# A helical minibinder against an Oscillospiraceae DNA-binding protein

The site on this DNA-binding protein from an Oscillospiraceae bacterium posed a problem of mixed chemistry. Acidic side chains, which are costly to remove from water without a compensating partner, lay alongside aromatic and aliphatic ones that suit nonpolar contact. All structures and binding outcomes described here came from computation, with no experimental measurement.

Target sequence: MAVNPDITILLDLYGEMLTEKERDTLEYYYNDDLSLKEIADNESAARRFRRDMGYASDSPSERDTITRQGVRDTIKRAEKKLMDYDSKLQLVEKYSRLSQKLDSLEQCVASIDEFNRRHGCYREISDNITLIGLIVEELREDI

Starting binder: MSSKERKRALRREFYRLLRILKRLDPSGEVAAMEIYLLMIGGRDLSEEALKRFIEELERYIREFRR

Computed backbone of the complex, before any changes:
Amino acid sequence: MAVNPDITILLDLYGEMLTEKERDTLEYYYNDDLSLKEIADNESAARRFRRDMGYASDSPSERDTITRQGVRDTIKRAEKKLMDYDSKLQLVEKYSRLSQKLDSLEQCVASIDEFNRRHGCYREISDNITLIGLIVEELREDI
Amino acid sequence: MSSKERKRALRREFYRLLRILKRLDPSGEVAAMEIYLLMIGGRDLSEEALKRFIEELERYIREFRR
């Protein structure tokens, strides 16, 4: 059931459209496997550190404490932004279709390779199979 | 494995080691390393920088277990 696209994919496609805080928080949660508590504690520590170094001039330290709920709210807003971006740009579907075509190409090349190995091991065919494989790998890295 | 996937794997290993070090030294180098990573925008660290941080954490953990 694909009600919600993989957030890691959305983050790779649209992460530059988010604020740094939103992008960082999603990366910590989805890709670094940090808990909500760990994220809140780390960000709270960073805010206190910046204030102690003289970069912040604001009110008491209570503003520097980030809660698990605050982290969860940031995640929800950022997820919604990513989904809204993809609803308009549809890059998840476009790259999924390209990936499926590359899979089909690899299967065709594998079938040709198997046939060649059974029926003559022709060097020119083997060399081109190798080259095509490298091209497909390069294309997957560009996606 | 893509470059992004390799960096993500390295980041997960870094946090695994950091959790170990937090148990060994809850107030020391662990806090400094977390703040350092957050301050320089952890997403911009290269694979090589992440590998160096991992090696340094492994060294600290060995010293505490001595």

A script chose the mutations, all in the binder. Each mutant was built on and compared with the best design so far, called the template.

## Helix 1 and the acidic surface

The first mutant was M1K+S2H+R19E. M1 had no steady contact, S2 grazed target E141, and R19 formed a salt bridge with target E38. It scored far below the template and could not be placed with confidence. Glutamate facing E38 would turn attraction into repulsion, although the terminal mutations may also have contributed.

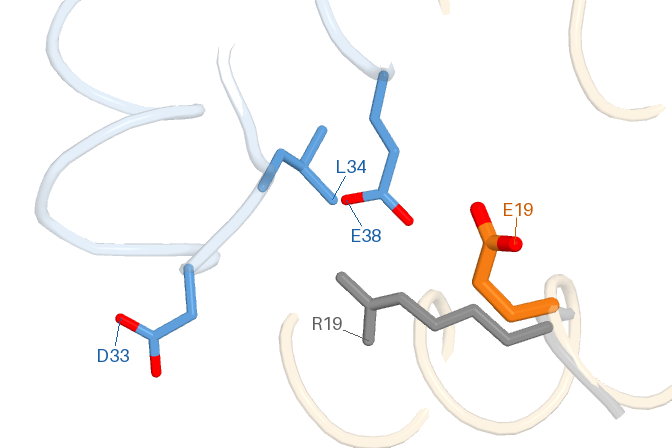
R19E overlaid on the template pose, with the old side chain gray, the new one orange and target D33, L34 and E38 blue. These views use one predicted model apiece and draw its polar contacts as dashes; the text goes by what most predictions agree on, which may be fewer bonds.

R19P+L38R replaced the same bridging arginine, along with a helix 2 leucine that had no steady target contact. Binding was predicted to weaken greatly, and no reliable pose emerged. Proline cannot form the salt bridge and tends to disrupt helices, but its effect was not separated from that of L38R.

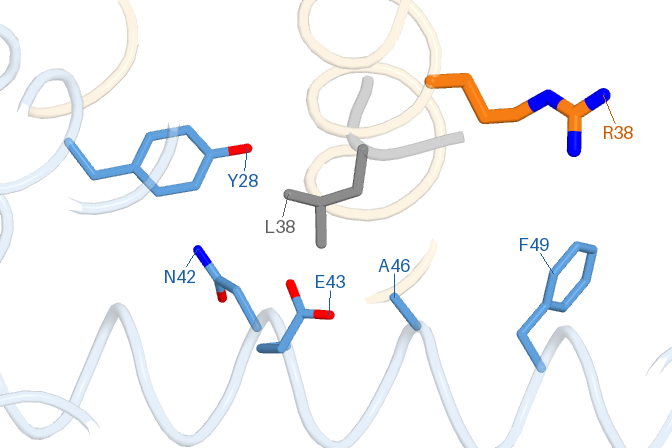
L38R overlaid on the template pose near target Y28, N42 and E43.

R12L changed a residue that hydrogen-bonded to the backbone of target N31 and lay against target D32. The model rated this mutant much less likely to bind and left its position uncertain. Leucine has no side-chain donor, so the lost hydrogen bond and charge were plausible causes.

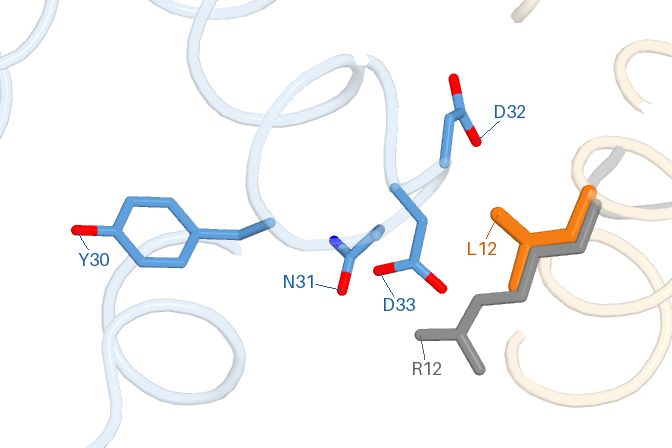
R12L overlaid on the template pose near target N31 and D32.

K4N+R12Y altered that arginine again, plus a lysine in marginal contact with target D12. The pair ranked far below the template, without a dependable pose. Tyrosine can donate a hydrogen bond but, like leucine, is uncharged, consistent with a preference for arginine at position 12. K4N remained a possible contributor.

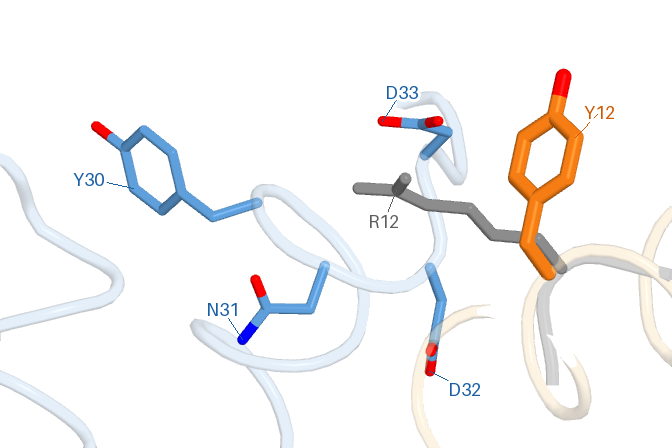
R12Y overlaid on the template pose near target N31 and D32.

I20E put an acid at a helix 1 position with no steady target contact. It was predicted to strengthen binding and became the template. E20 made no steady contact either, but binder R12 now packed against target N31. The benefit appeared indirect, perhaps arising from helix-stabilizing pairing with nearby binder arginines.

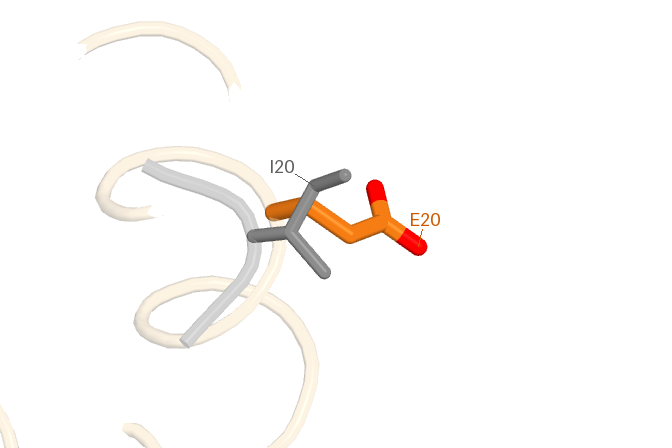
I20E, with no target residue close enough to be drawn.

## The loop and flanking positions

R43W changed a loop arginine that had contacted target D24 and E27 in the starting design but had no steady partner in the current template. The mutant scored far lower, and its placement was unreliable. The template's contacts did not explain this result.

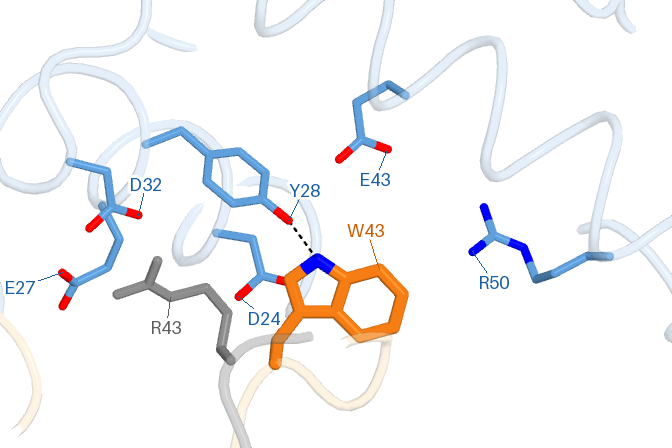
R43W with target D24, E27 and Y28.

K4F+R19K+I35V changed residues across the interface. In this template, K4 bridged to target D12, R19 bonded to target E38 and the D33 backbone, and I35 rested on target A45 and F49. The model found binding much less likely and gave no trustworthy pose. Lost charge, fewer hydrogen-bond donors and reduced nonpolar bulk were all possible explanations.

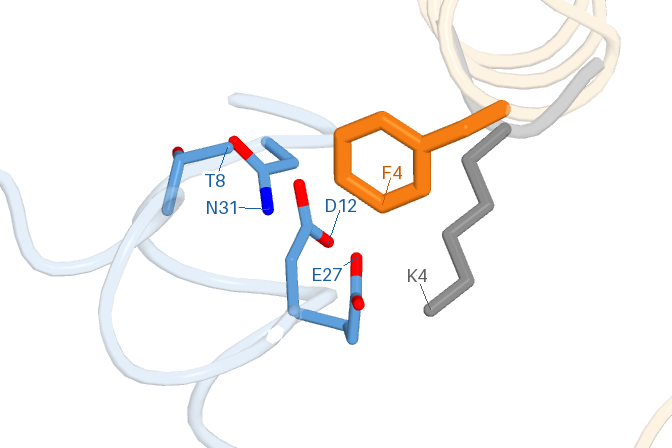
K4F overlaid on the template pose near target T8 and D12.

R23E+R43W replaced two arginines, neither in steady contact with the target. This mutant scored above the template and succeeded it. The pose shifted and W43 packed against target E27, while E23 had no steady partner. Binder K22 gained a hydrogen bond to target N42, I35 packed on that same residue, and M33 reached target F49, although R12 lost its packing on target N31. Since R43W alone had scored poorly, R23E probably enabled an arrangement that accommodated the tryptophan. R23E was not tested alone.

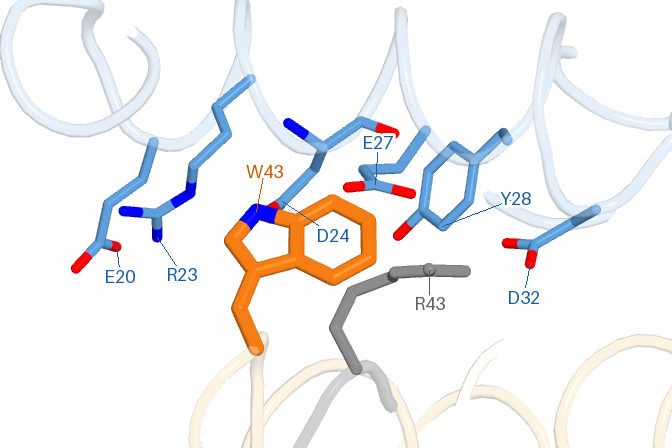
R43W with target D24, E27 and Y28.

K4Q neutralized the lysine that formed a salt bridge with target D12. Predicted binding weakened sharply, leaving no credible pose. Glutamine is polar but cannot supply an ion pair, a deficiency shared by the asparagine and phenylalanine tried earlier.

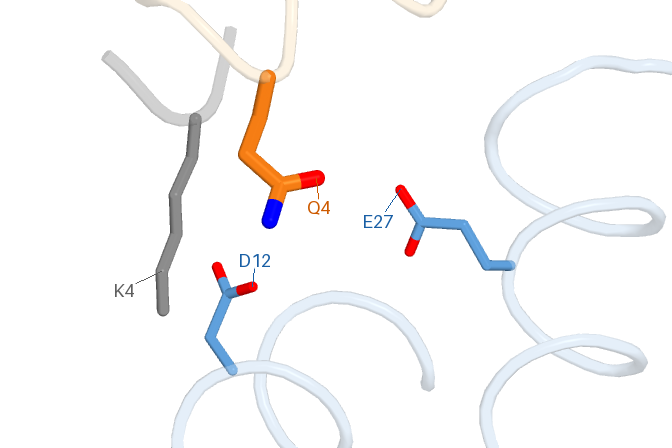
K4Q with target D12 and E27.

## Nonpolar contacts and their polar neighbors

I35A shortened the helix 2 side chain lying against target N42. By the model, the mutant was far less likely to bind. A35 only brushed N42, and binder Y36 lost contact with target R50. Isoleucine's bulk probably helped seat this helix.

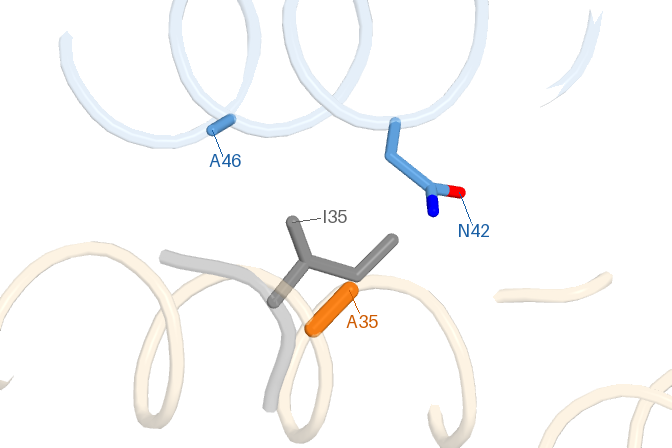
I35A with target N42 and A46.

Y15F removed the hydroxyl from a ring that packed against target D32 and L34. It scored far below the template, with no well-defined pose. The hydroxyl had no identified hydrogen bond to the target, so the contacts offered little explanation.

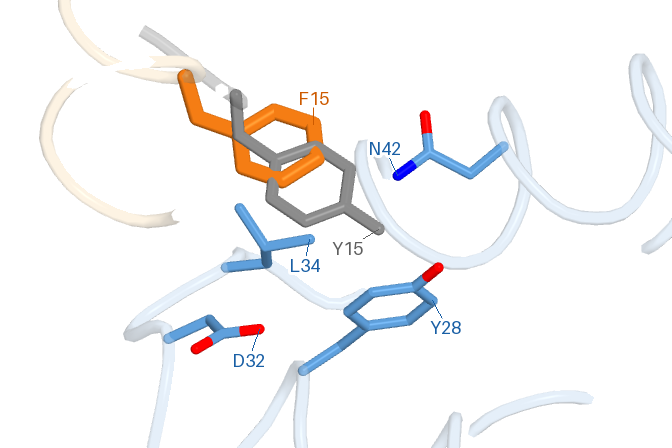
Y15F with target Y28, D32 and L34.

A31S+I35A combined a change at a position lacking steady contact with truncation of the isoleucine on target N42. A large loss of binding was predicted. The binder shifted, bringing A35 against target A45 and F49, while S31 found no steady partner. Binder K22, M33 and Y36 lost their contacts with target N42, F49 and A46, respectively. The new packing apparently did not compensate for these losses.

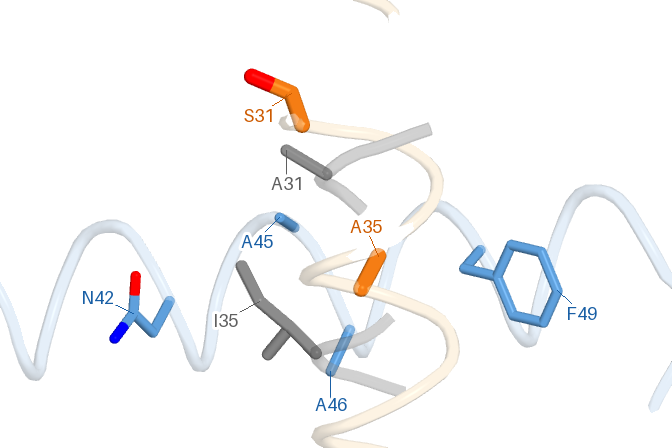
I35A and A31S with target N42, A45, A46 and F49.

In R11K+A32I+I35L, the original R11 had packed against and formed a salt bridge with target D32, A32 had touched target A45 and F49, and I35 had met target N42. The mutant ranked much lower and could not be positioned reliably. Altered salt-bridge geometry, crowding at position 32 or leucine's different branching could each have been responsible.

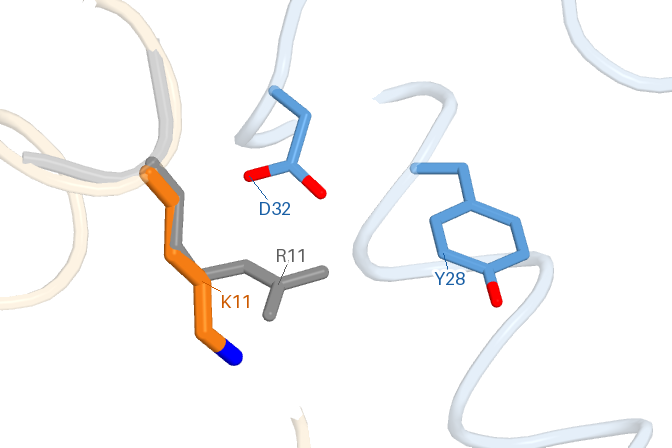
R11K overlaid on the template pose near target Y28 and D32.

R11Y+M33I+Y36F changed the arginine paired with target D32, the methionine on target F49, and a tyrosine contacting target A46, F49, R50 and Y55. Binding became far less likely in the model, and the pose was unresolved. The mutant lacked a charge opposite D32 and had reshaped helix 2 packing, effects that could not be separated.

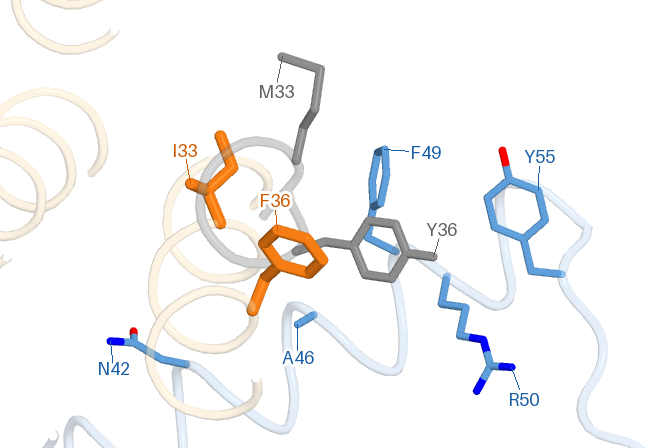
Y36F and M33I overlaid on the template pose near target A46, F49, R50 and Y55.

## The surface around target N31 and D32

Y15E+K22T replaced the ring on target D32 and L34 and the lysine hydrogen-bonded to target N42. It scored far worse and yielded no convincing pose. Glutamate would likely repel D32 and cover L34 poorly, while threonine might be too short to reach N42.

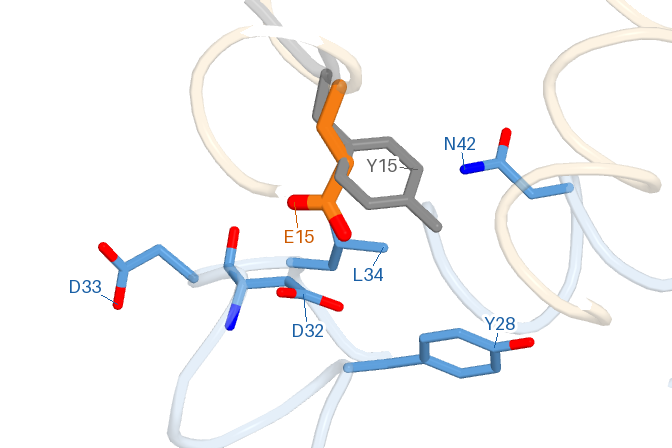
Y15E overlaid on the template pose near target D32, D33 and L34.

R11K, now alone, retained the positive charge at the salt bridge to target D32. The mutation was predicted to weaken binding greatly, and placement was uncertain. Arginine's flat guanidinium group probably offered packing and hydrogen-bond geometry that lysine could not. This loss was sufficient to account for the result with R11K+A32I+I35L, leaving the other two mutations unassessed.

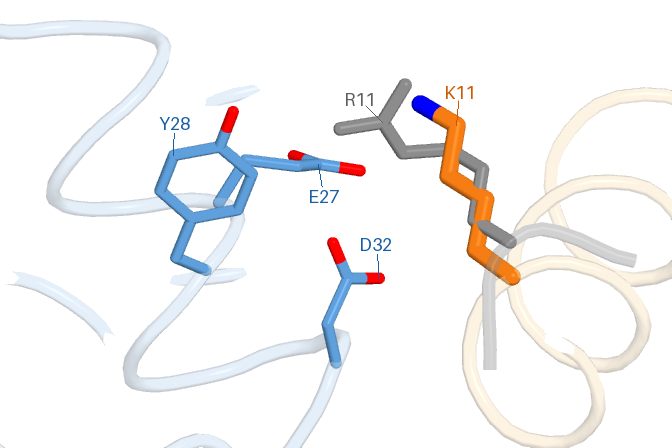
R11K with target E27, Y28 and D32.

R8Y+M33L changed an arginine that bridged target D12 and E27 and packed on N31, together with the methionine touching target F49. The mutant fell far below the template, again without a reliable pose. Tyrosine could not replace the ion pairs, a plausible cause, though M33L was not excluded.

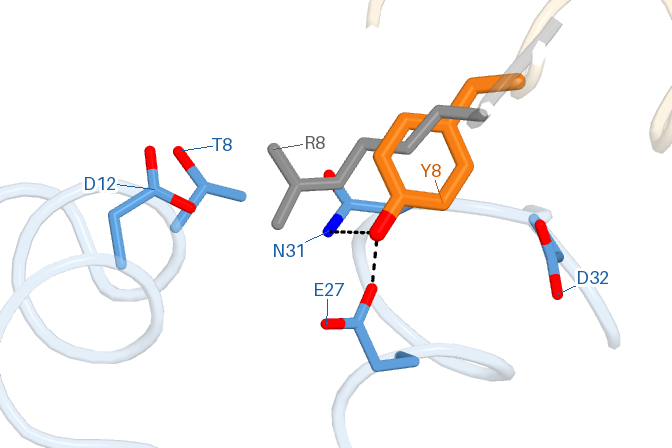
R8Y with target D12, E27 and N31.

Y15F+E56R+E58R revisited the ring on target D32 and L34 and reversed two helix 3 charges that had no steady target contact. The model judged it more likely to bind, and it became the template. F15 kept both contacts and added target Y28, whereas R56 and R58 had no steady partners. Because Y15F alone had scored far lower on the same template, the helix 3 mutations evidently mattered, perhaps through greater overall attraction to the acidic site. The contacts did not establish a mechanism.

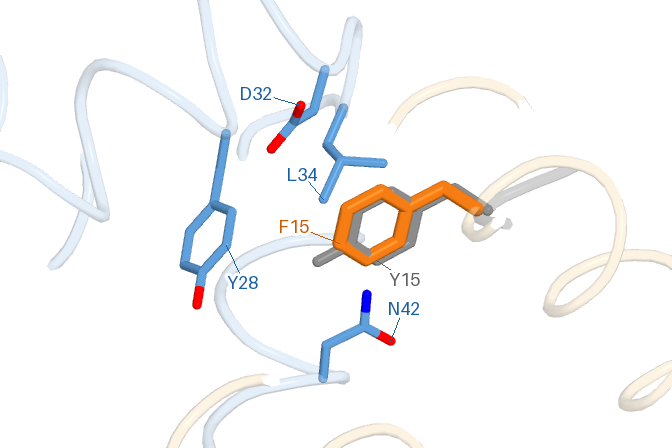
Y15F with target Y28, D32 and L34.

## What the predictions favored

The best design carried Y15F+I20E+R23E+R43W+E56R+E58R. It scored far above the starting binder and had a confidently predicted interface.

Final binder: MSSKERKRALRREFFRLLRELKELDPSGEVAAMEIYLLMIGGWDLSEEALKRFIERLRRYIREFRR

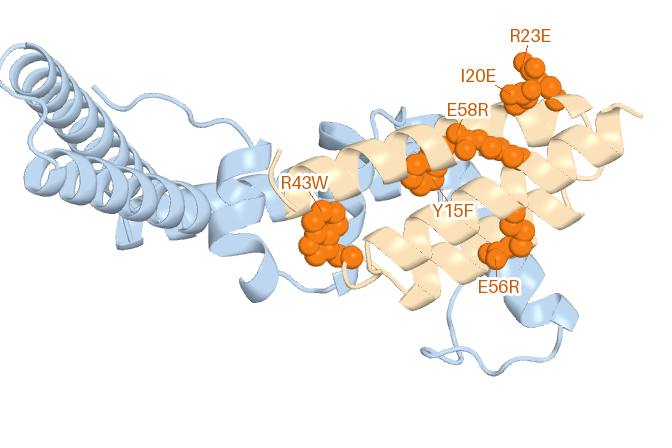
The final complex, with the target pale blue, the binder pale orange and side chains differing from the start shown as orange spheres.

The predictions favored a basic face on helix 1: K4 opposite target D12, R8 between target D12 and E27, R11 on target D32, R12 at the target N31 backbone, and R19 at target E38 and the D33 backbone. Single mutations supported positions 4, 11 and 12, while evidence for 8 and 19 came from combinations. An aromatic ring at position 15 covered target Y28, D32 and L34, and K22 supplied a hydrogen bond to target N42.

Helix 2 provided the nonpolar complement, with small A32 on target A45, M33 on target F49, bulky I35 on target N42, Y36 across target A46, F49, R50 and Y55, and M39 against target Y28, N42 and E43. In the loop, W43 lay on target E27.

The model disfavored neutralizing the basic contacts, substituting lysine for R11, shrinking I35 and, in combined mutants, placing acids against the target's carboxylates. It favored F15 and W43 only alongside charge changes outside the interface, so neither should be expected to help alone.